The target was the archaeal transcription elongation factor Spt4: MPKVKACKRCRALTQGDVCPLCGSRDLTFNWEGVVAVLDPERSEVAKRLGYERSGLYALRVAEE

The starting binder was a nanobody: EVQLVESGGGLVQAGGSLRLFCAASGFTFDDYIMAWLRQAPGKRREWVALIAEGIPPFYADSVKDRFTISRDNAKNTVSLQMNSLKPEDTAIYFCARYDLNRFDLWGQGTQVTVSS

Predicted complex (target, then binder):
Amino acid sequence: MPKVKACKRCRALTQGDVCPLCGSRDLTFNWEGVVAVLDPERSEVAKRLGYERSGLYALRVAEE
Amino acid sequence: EVQLVESGGGLVQAGGSLRLFCAASGFTFDDYIMAWLRQAPGKRREWVALIAEGIPPFYADSVKDRFTISRDNAKNTVSLQMNSLKPEDTAIYFCARYDLNRFDLWGQGTQVTVSS
């Protein structure tokens, strides 16, 4: 069974049942790609994607 | 006690290979996202590779096709095979555990030096 889910609201990756960043339970196993943000204030990728906090994020989340 | 210990670092010629090991104790690492990161002198720490149950490994673009992350559940270890090494790969390499939204456990690091 896959253990890593992505939040449909903020795309944060988590192994839990609740998104650690926004508190949403709307999680999906249908995600792909990884964006790692170690320093969000100095990451151009994080700024363009709207990732304001450090963490691991899915690059894409399916809309089903 | 919960800890990570890296090993396998050393001095290697450009174009050469090294294999790093990360031994976990005090927890079952196959329930976590495990990663390798590195920090070169005068640079910020950067992500290298990650591995987790049920997904393919992911790599930073700078190491893709040269590095392979793997794990051995029986030995509770994660390893990083580094091929075609370049001088810009010179760094302290860290094994880390990702939990919730942060890397919450780090090893001490192992030095890799690639000479030209």

The site combined target strand residues, including V34, A36, G55 and L56, with nearby loops. At the start, binder I33 in CDR1 lay against target V4 and L56, CDR2 covered target W31, G33 and V34, and CDR3 reached target P20, L21, L38, G55 and L56. The framework met target A36, L38 and R42.

All structures and binding effects here came from a prediction model, not from laboratory tests. Numbering is sequential along each chain, and swaps always refer to the binder.

We began with D31→S + I55→F + F58→P, and predicted binding stayed about the same. Position 31 lost its salt bridge to target K3, and proline kept target V34 but let go of W31 and G33. The larger F55 added target V4 to its contact with W31, perhaps compensating. The starting design remained the current lead.

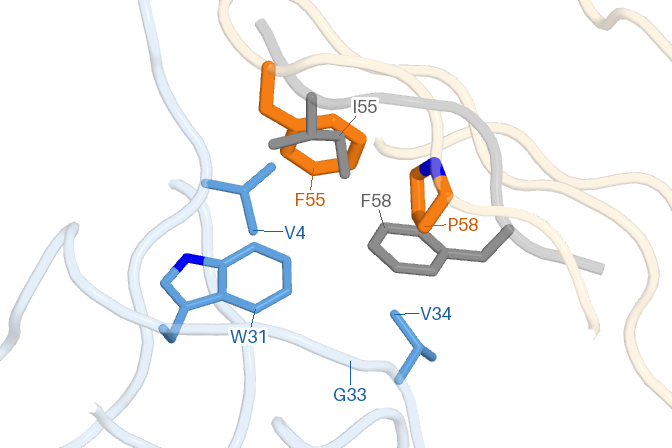
I55→F and F58→P near target V4, W31, G33 and V34, with old side chains gray, new ones orange and target residues blue. Each close-up shows one of several predicted models, with close polar atoms joined by dashes; the discussion ignores those that don't recur across predictions.

The Y32→D + Y98→L variant showed poorer predicted binding and was dropped. Binder Y32 had only grazed target Q15, but Y98 had rested on target G55 and L56 and hydrogen-bonded to the L56 backbone. Leucine has neither ring nor hydroxyl, a plausible cost, though the model gave no reliable pose to inspect.

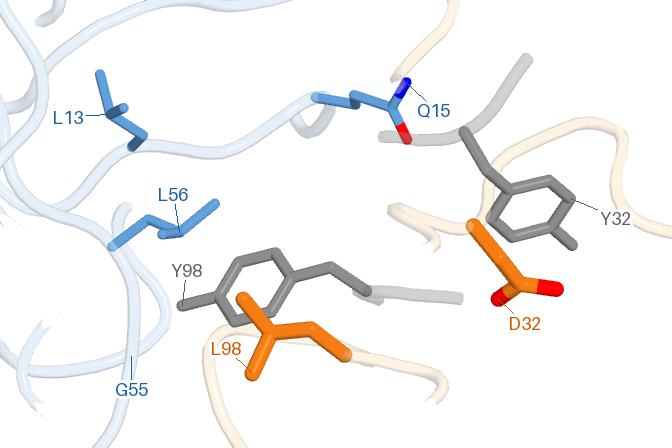
Y98→L and Y32→D beside target L13, Q15, G55 and L56.

With Y98→I + N101→F, modelled recognition of the target was poorer, and we kept the lead. The tyrosine was gone again, and a bulky ring replaced the asparagine that had touched target P20 and L21. The pose was uncertain, and either swap could have been responsible.

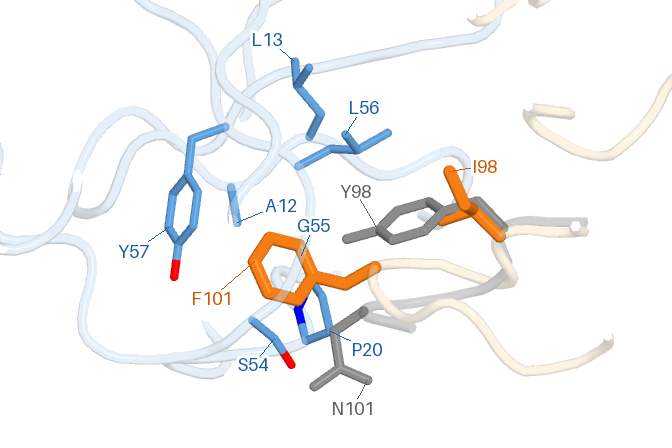
N101→F and Y98→I with target P20, G55, L56 and their neighbors.

The D30→L + E53→S variant's predicted affinity increased, making it the current lead. Both acidic residues had only brushed the target near K3. Leucine now packed against target M1, a suitably hydrophobic partner, while serine lightly touched the target's N-terminal residues. Elsewhere, binder W47 gained target V34, and binder F103 gained target L56 as L50 lost it.

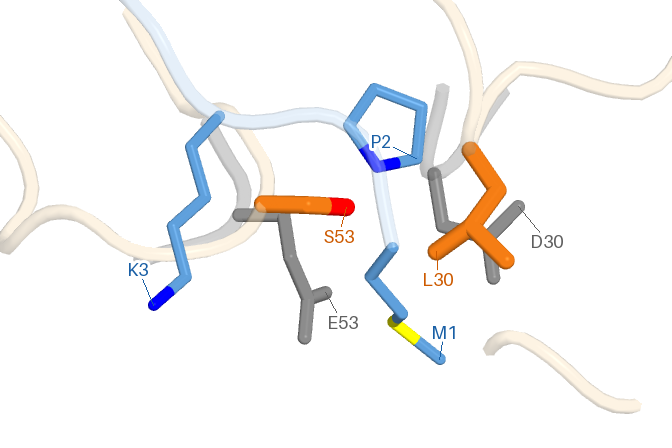
E53→S and D30→L by target M1, P2 and K3.

Y32→H + L50→F performed worse than the current lead in the prediction and was set aside. Binder Y32 had made a backbone hydrogen bond to target Q15, and L50 had sat against target V34. A rigid ring may have crowded that spot, but no dependable pose emerged.

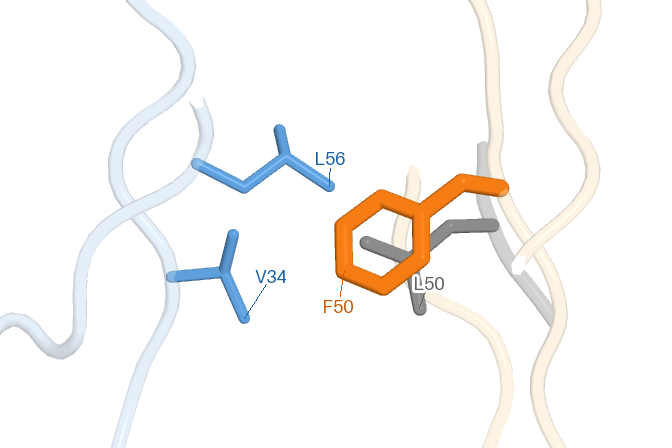
L50→F near target V34 and L56.

Next came Y32→G + F58→N, where computed binding deteriorated and the lead stood. The binder's F58 ring had covered target W31, G33 and V34, which a small polar amide would probably do less well. Glycine may also have loosened CDR1; the new contacts were unresolved.

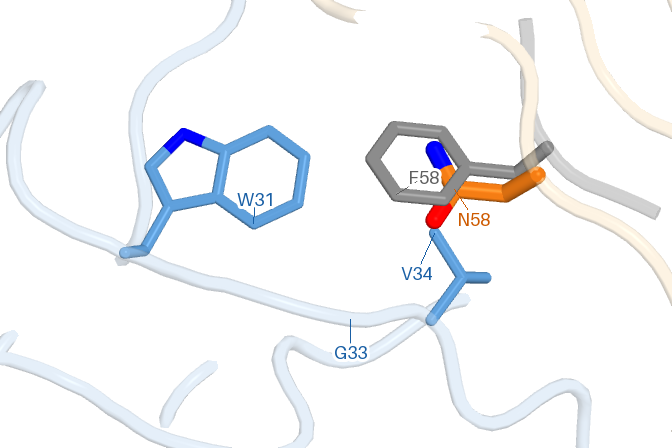
F58→N with target W31, G33 and V34.

The F58→H + N101→G + R102→E variant showed better predicted binding and became the current lead. Histidine preserved the ring's contacts with target W31, G33 and V34. Glycine only skimmed target P20 and L21, and position 102 had no stable contact before or after. These contacts did not explain the gain.

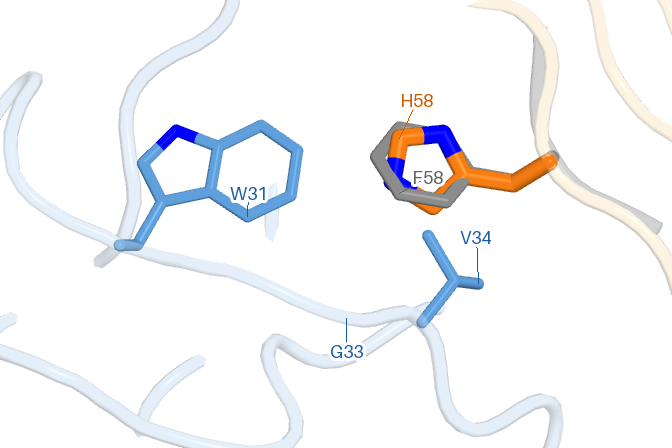
F58→H at target W31, G33 and V34.

In the L30→A + L50→F + S53→W variant, predicted recognition was far poorer, so it was discarded. In the lead, binder S53 lay against target M1, L30 grazed it, and L50 met target V34. The added rings might not have fitted, though there was no trustworthy pose to check.

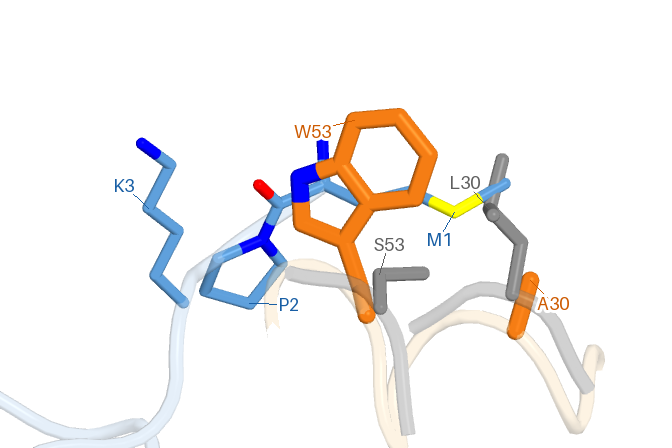
S53→W and L30→A near target M1, P2 and K3.

For Y32→N + S53→K + G101→S, computed affinity decreased sharply, and the lead held. Position 32 still brushed target Q15, lysine still met target M1, and serine settled against target P20. A positive charge near target K3 might have been unwelcome, but the contacts offered no clear cause.

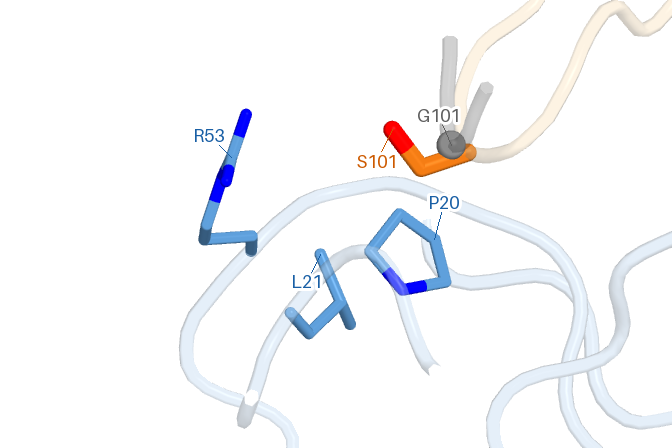
G101→S beside target P20, L21 and R53.

Y32→F + A52→G + Y98→F was predicted to perform far worse than the current lead and was not kept. Positions 32 and 52 stayed marginal. F98 still lay on target G55 and L56 but lost the hydrogen bond to the L56 backbone, suggesting that the hydroxyl mattered. Binder R45 also lost target L38, and H58 lost target G33. New hydrogen bonds to target Q15 and P2 apparently did not compensate.

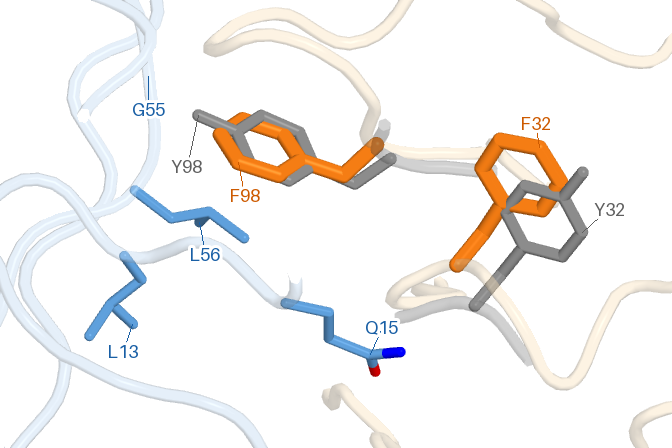
Y98→F and Y32→F with target L13, Q15, G55 and L56.

Then came H58→I + Y98→W: predicted binding deteriorated greatly, leaving the lead in place. Isoleucine removed the ring over target W31, G33 and V34, while tryptophan offered target G55 and L56 a larger ring with a differently placed donor. Either could have spoiled the fit, and the pose was unreliable.

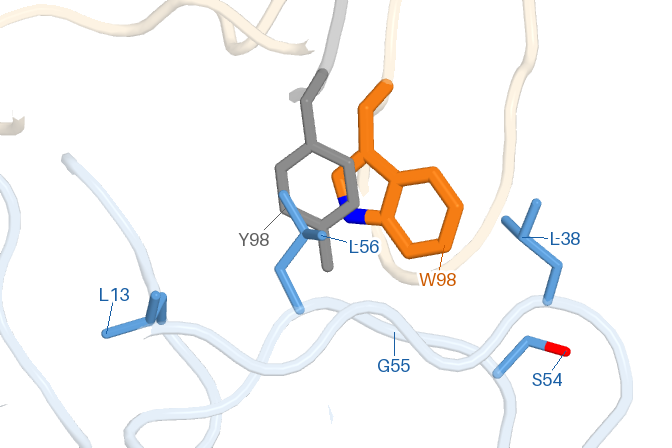
Y98→W among target L13, L38, S54, G55 and L56.

The L30→P + I33→F + L100→G variant showed much poorer modelled binding and was dropped. Binder I33 had packed against target V4 and Q15, with a backbone hydrogen bond to Q15, while L30 and L100 only skimmed the target. Proline and glycine could have reshaped the loops, or phenylalanine could have been too wide; no clear pose settled it.

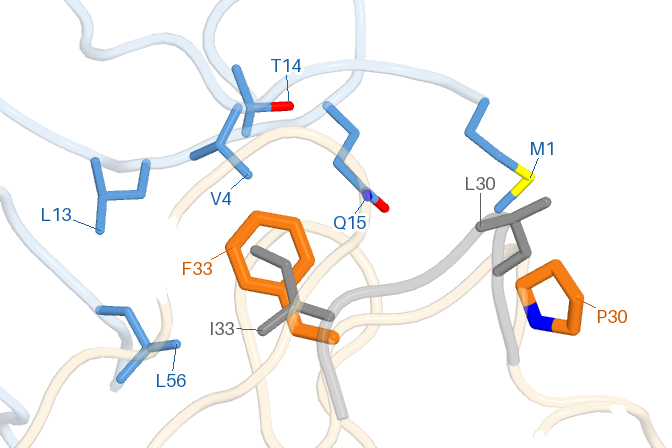
I33→F and L30→P near target M1, V4, L13, Q15 and L56.

With A52→T + G101→M, predicted recognition was poorer, and the lead was unchanged. Both positions had been marginal, yet threonine now packed against target V4, and methionine spread over target A12, P20, L21, G55 and Y57. Binder I33 gained target L56, but R45 lost target L38 and I55 lost target V4. The added bulk may have shifted the binder.

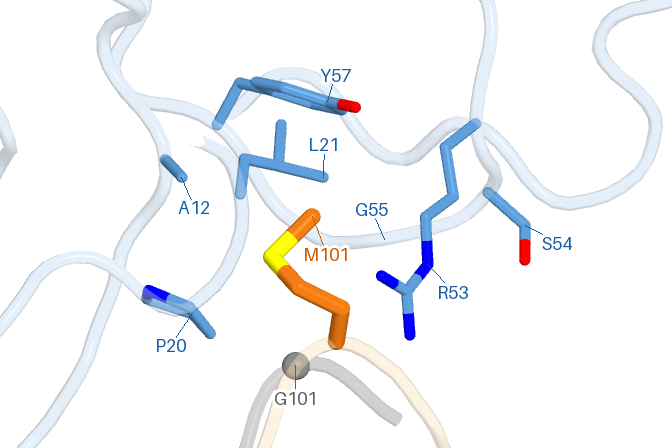
G101→M with target A12, P20, L21, G55 and Y57.

The Y98→F + L100→E + F103→Y variant's predicted affinity decreased steeply, and it went no further. It removed the hydroxyl at 98, put a charge near target P20, and added a polar group where binder F103 had met target L38 and L56. Each was a plausible cost, but the model could not place the binder reliably.

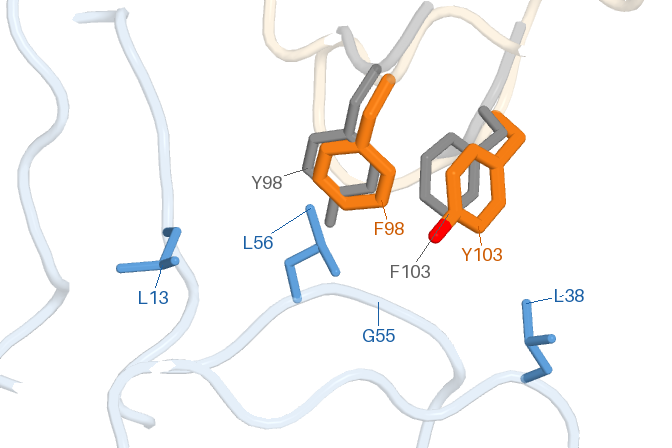
Y98→F and F103→Y by target L13, L38, G55 and L56.

F29→V + I33→M performed better than the current lead in the model and replaced it. Position 29 had no lasting target contact either way. Methionine kept target V4 and Q15 and reached L13, although the backbone hydrogen bond to Q15 disappeared, and binder L50 regained target L56. The longer, flexible chain probably suited this hydrophobic patch, though V29 may have helped indirectly.

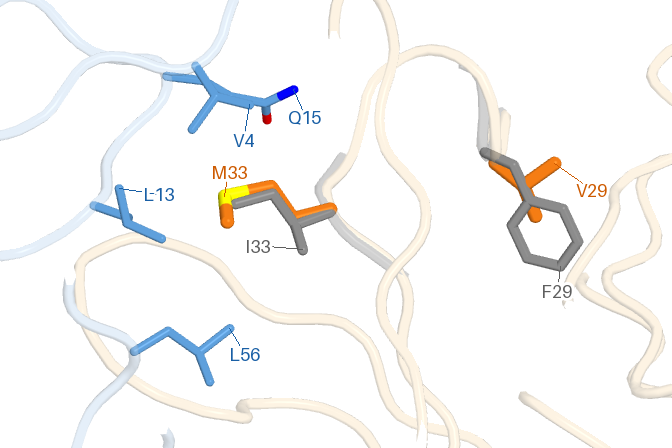
I33→M and F29→V with target V4, L13, Q15 and L56.

For D31→L + H58→Y, predicted binding improved, and both swaps were carried forward. Aspartate had only grazed target P2 and Q15, whereas leucine packed against target M1. Tyrosine kept the contacts with target W31, G33 and V34 using a broader ring. Either change could have supplied the gain.

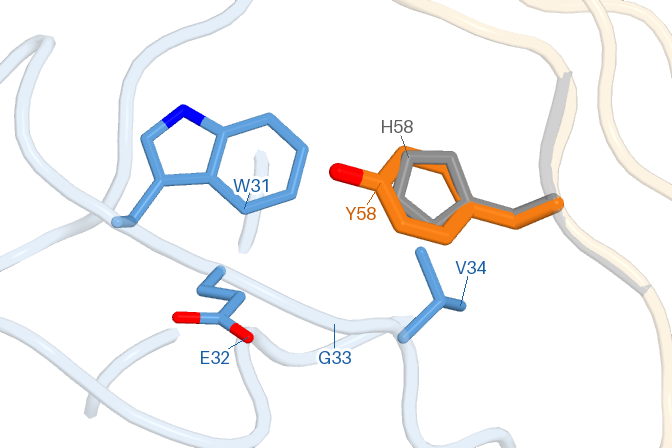
H58→Y against target W31, E32, G33 and V34.

The Y58→L + Y98→Q variant showed far poorer predicted binding and was not adopted. It removed the binder's rings from target W31, G33 and V34 and from target G55 and L56. Glutamine can donate a hydrogen bond but lacks tyrosine's broad face, a possible explanation in the absence of a credible pose.

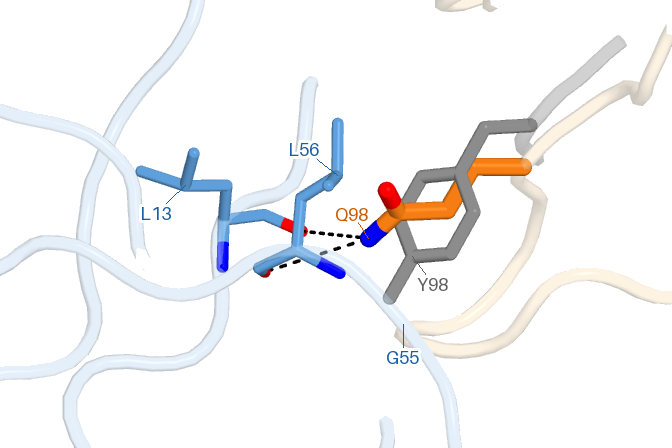
Y98→Q beside target L13, G55 and L56.

The best design overall therefore carried F29→V + D30→L + D31→L + I33→M + E53→S + F58→Y + N101→G + R102→E. Its interface was modelled with confidence, and its predicted binding was far better than the start's.

Its sequence was: EVQLVESGGGLVQAGGSLRLFCAASGFTVLLYMMAWLRQAPGKRREWVALIASGIPPYYADSVKDRFTISRDNAKNTVSLQMNSLKPEDTAIYFCARYDLGEFDLWGQGTQVTVSS

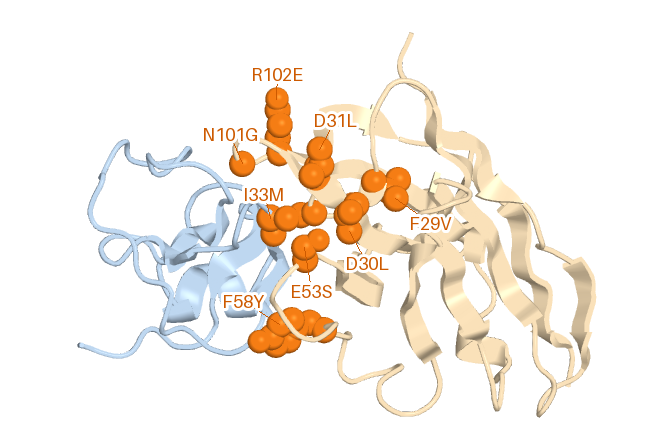
The final complex, with the target pale blue, the binder pale orange and side chains that differ from the start as orange spheres.

So what did this target want? Since swaps always came in groups, each preference is an inference. The predictions favored tyrosine at binder position 98, lying on target G55 and L56 and hydrogen-bonding to the L56 backbone; every variant replacing it fared worse. They favored an aromatic ring at 58 over target W31, G33 and V34, although proline was tolerated in a variant that also carried F55. They also favored leucines at binder 30 and 31 against target M1, and methionine at 33 against target V4, L13 and Q15.

Around these, the favored design kept binder L37, W47, L50, I55 and F103 on the target's hydrophobic surface, with R45 against target L38 and R44 forming a salt bridge to target D39. The predictions favored small residues at binder 53 and 101, and argued against replacing Y32 or putting phenylalanine at 33 or 50. They also warned against adding bulk merely to touch more of the target.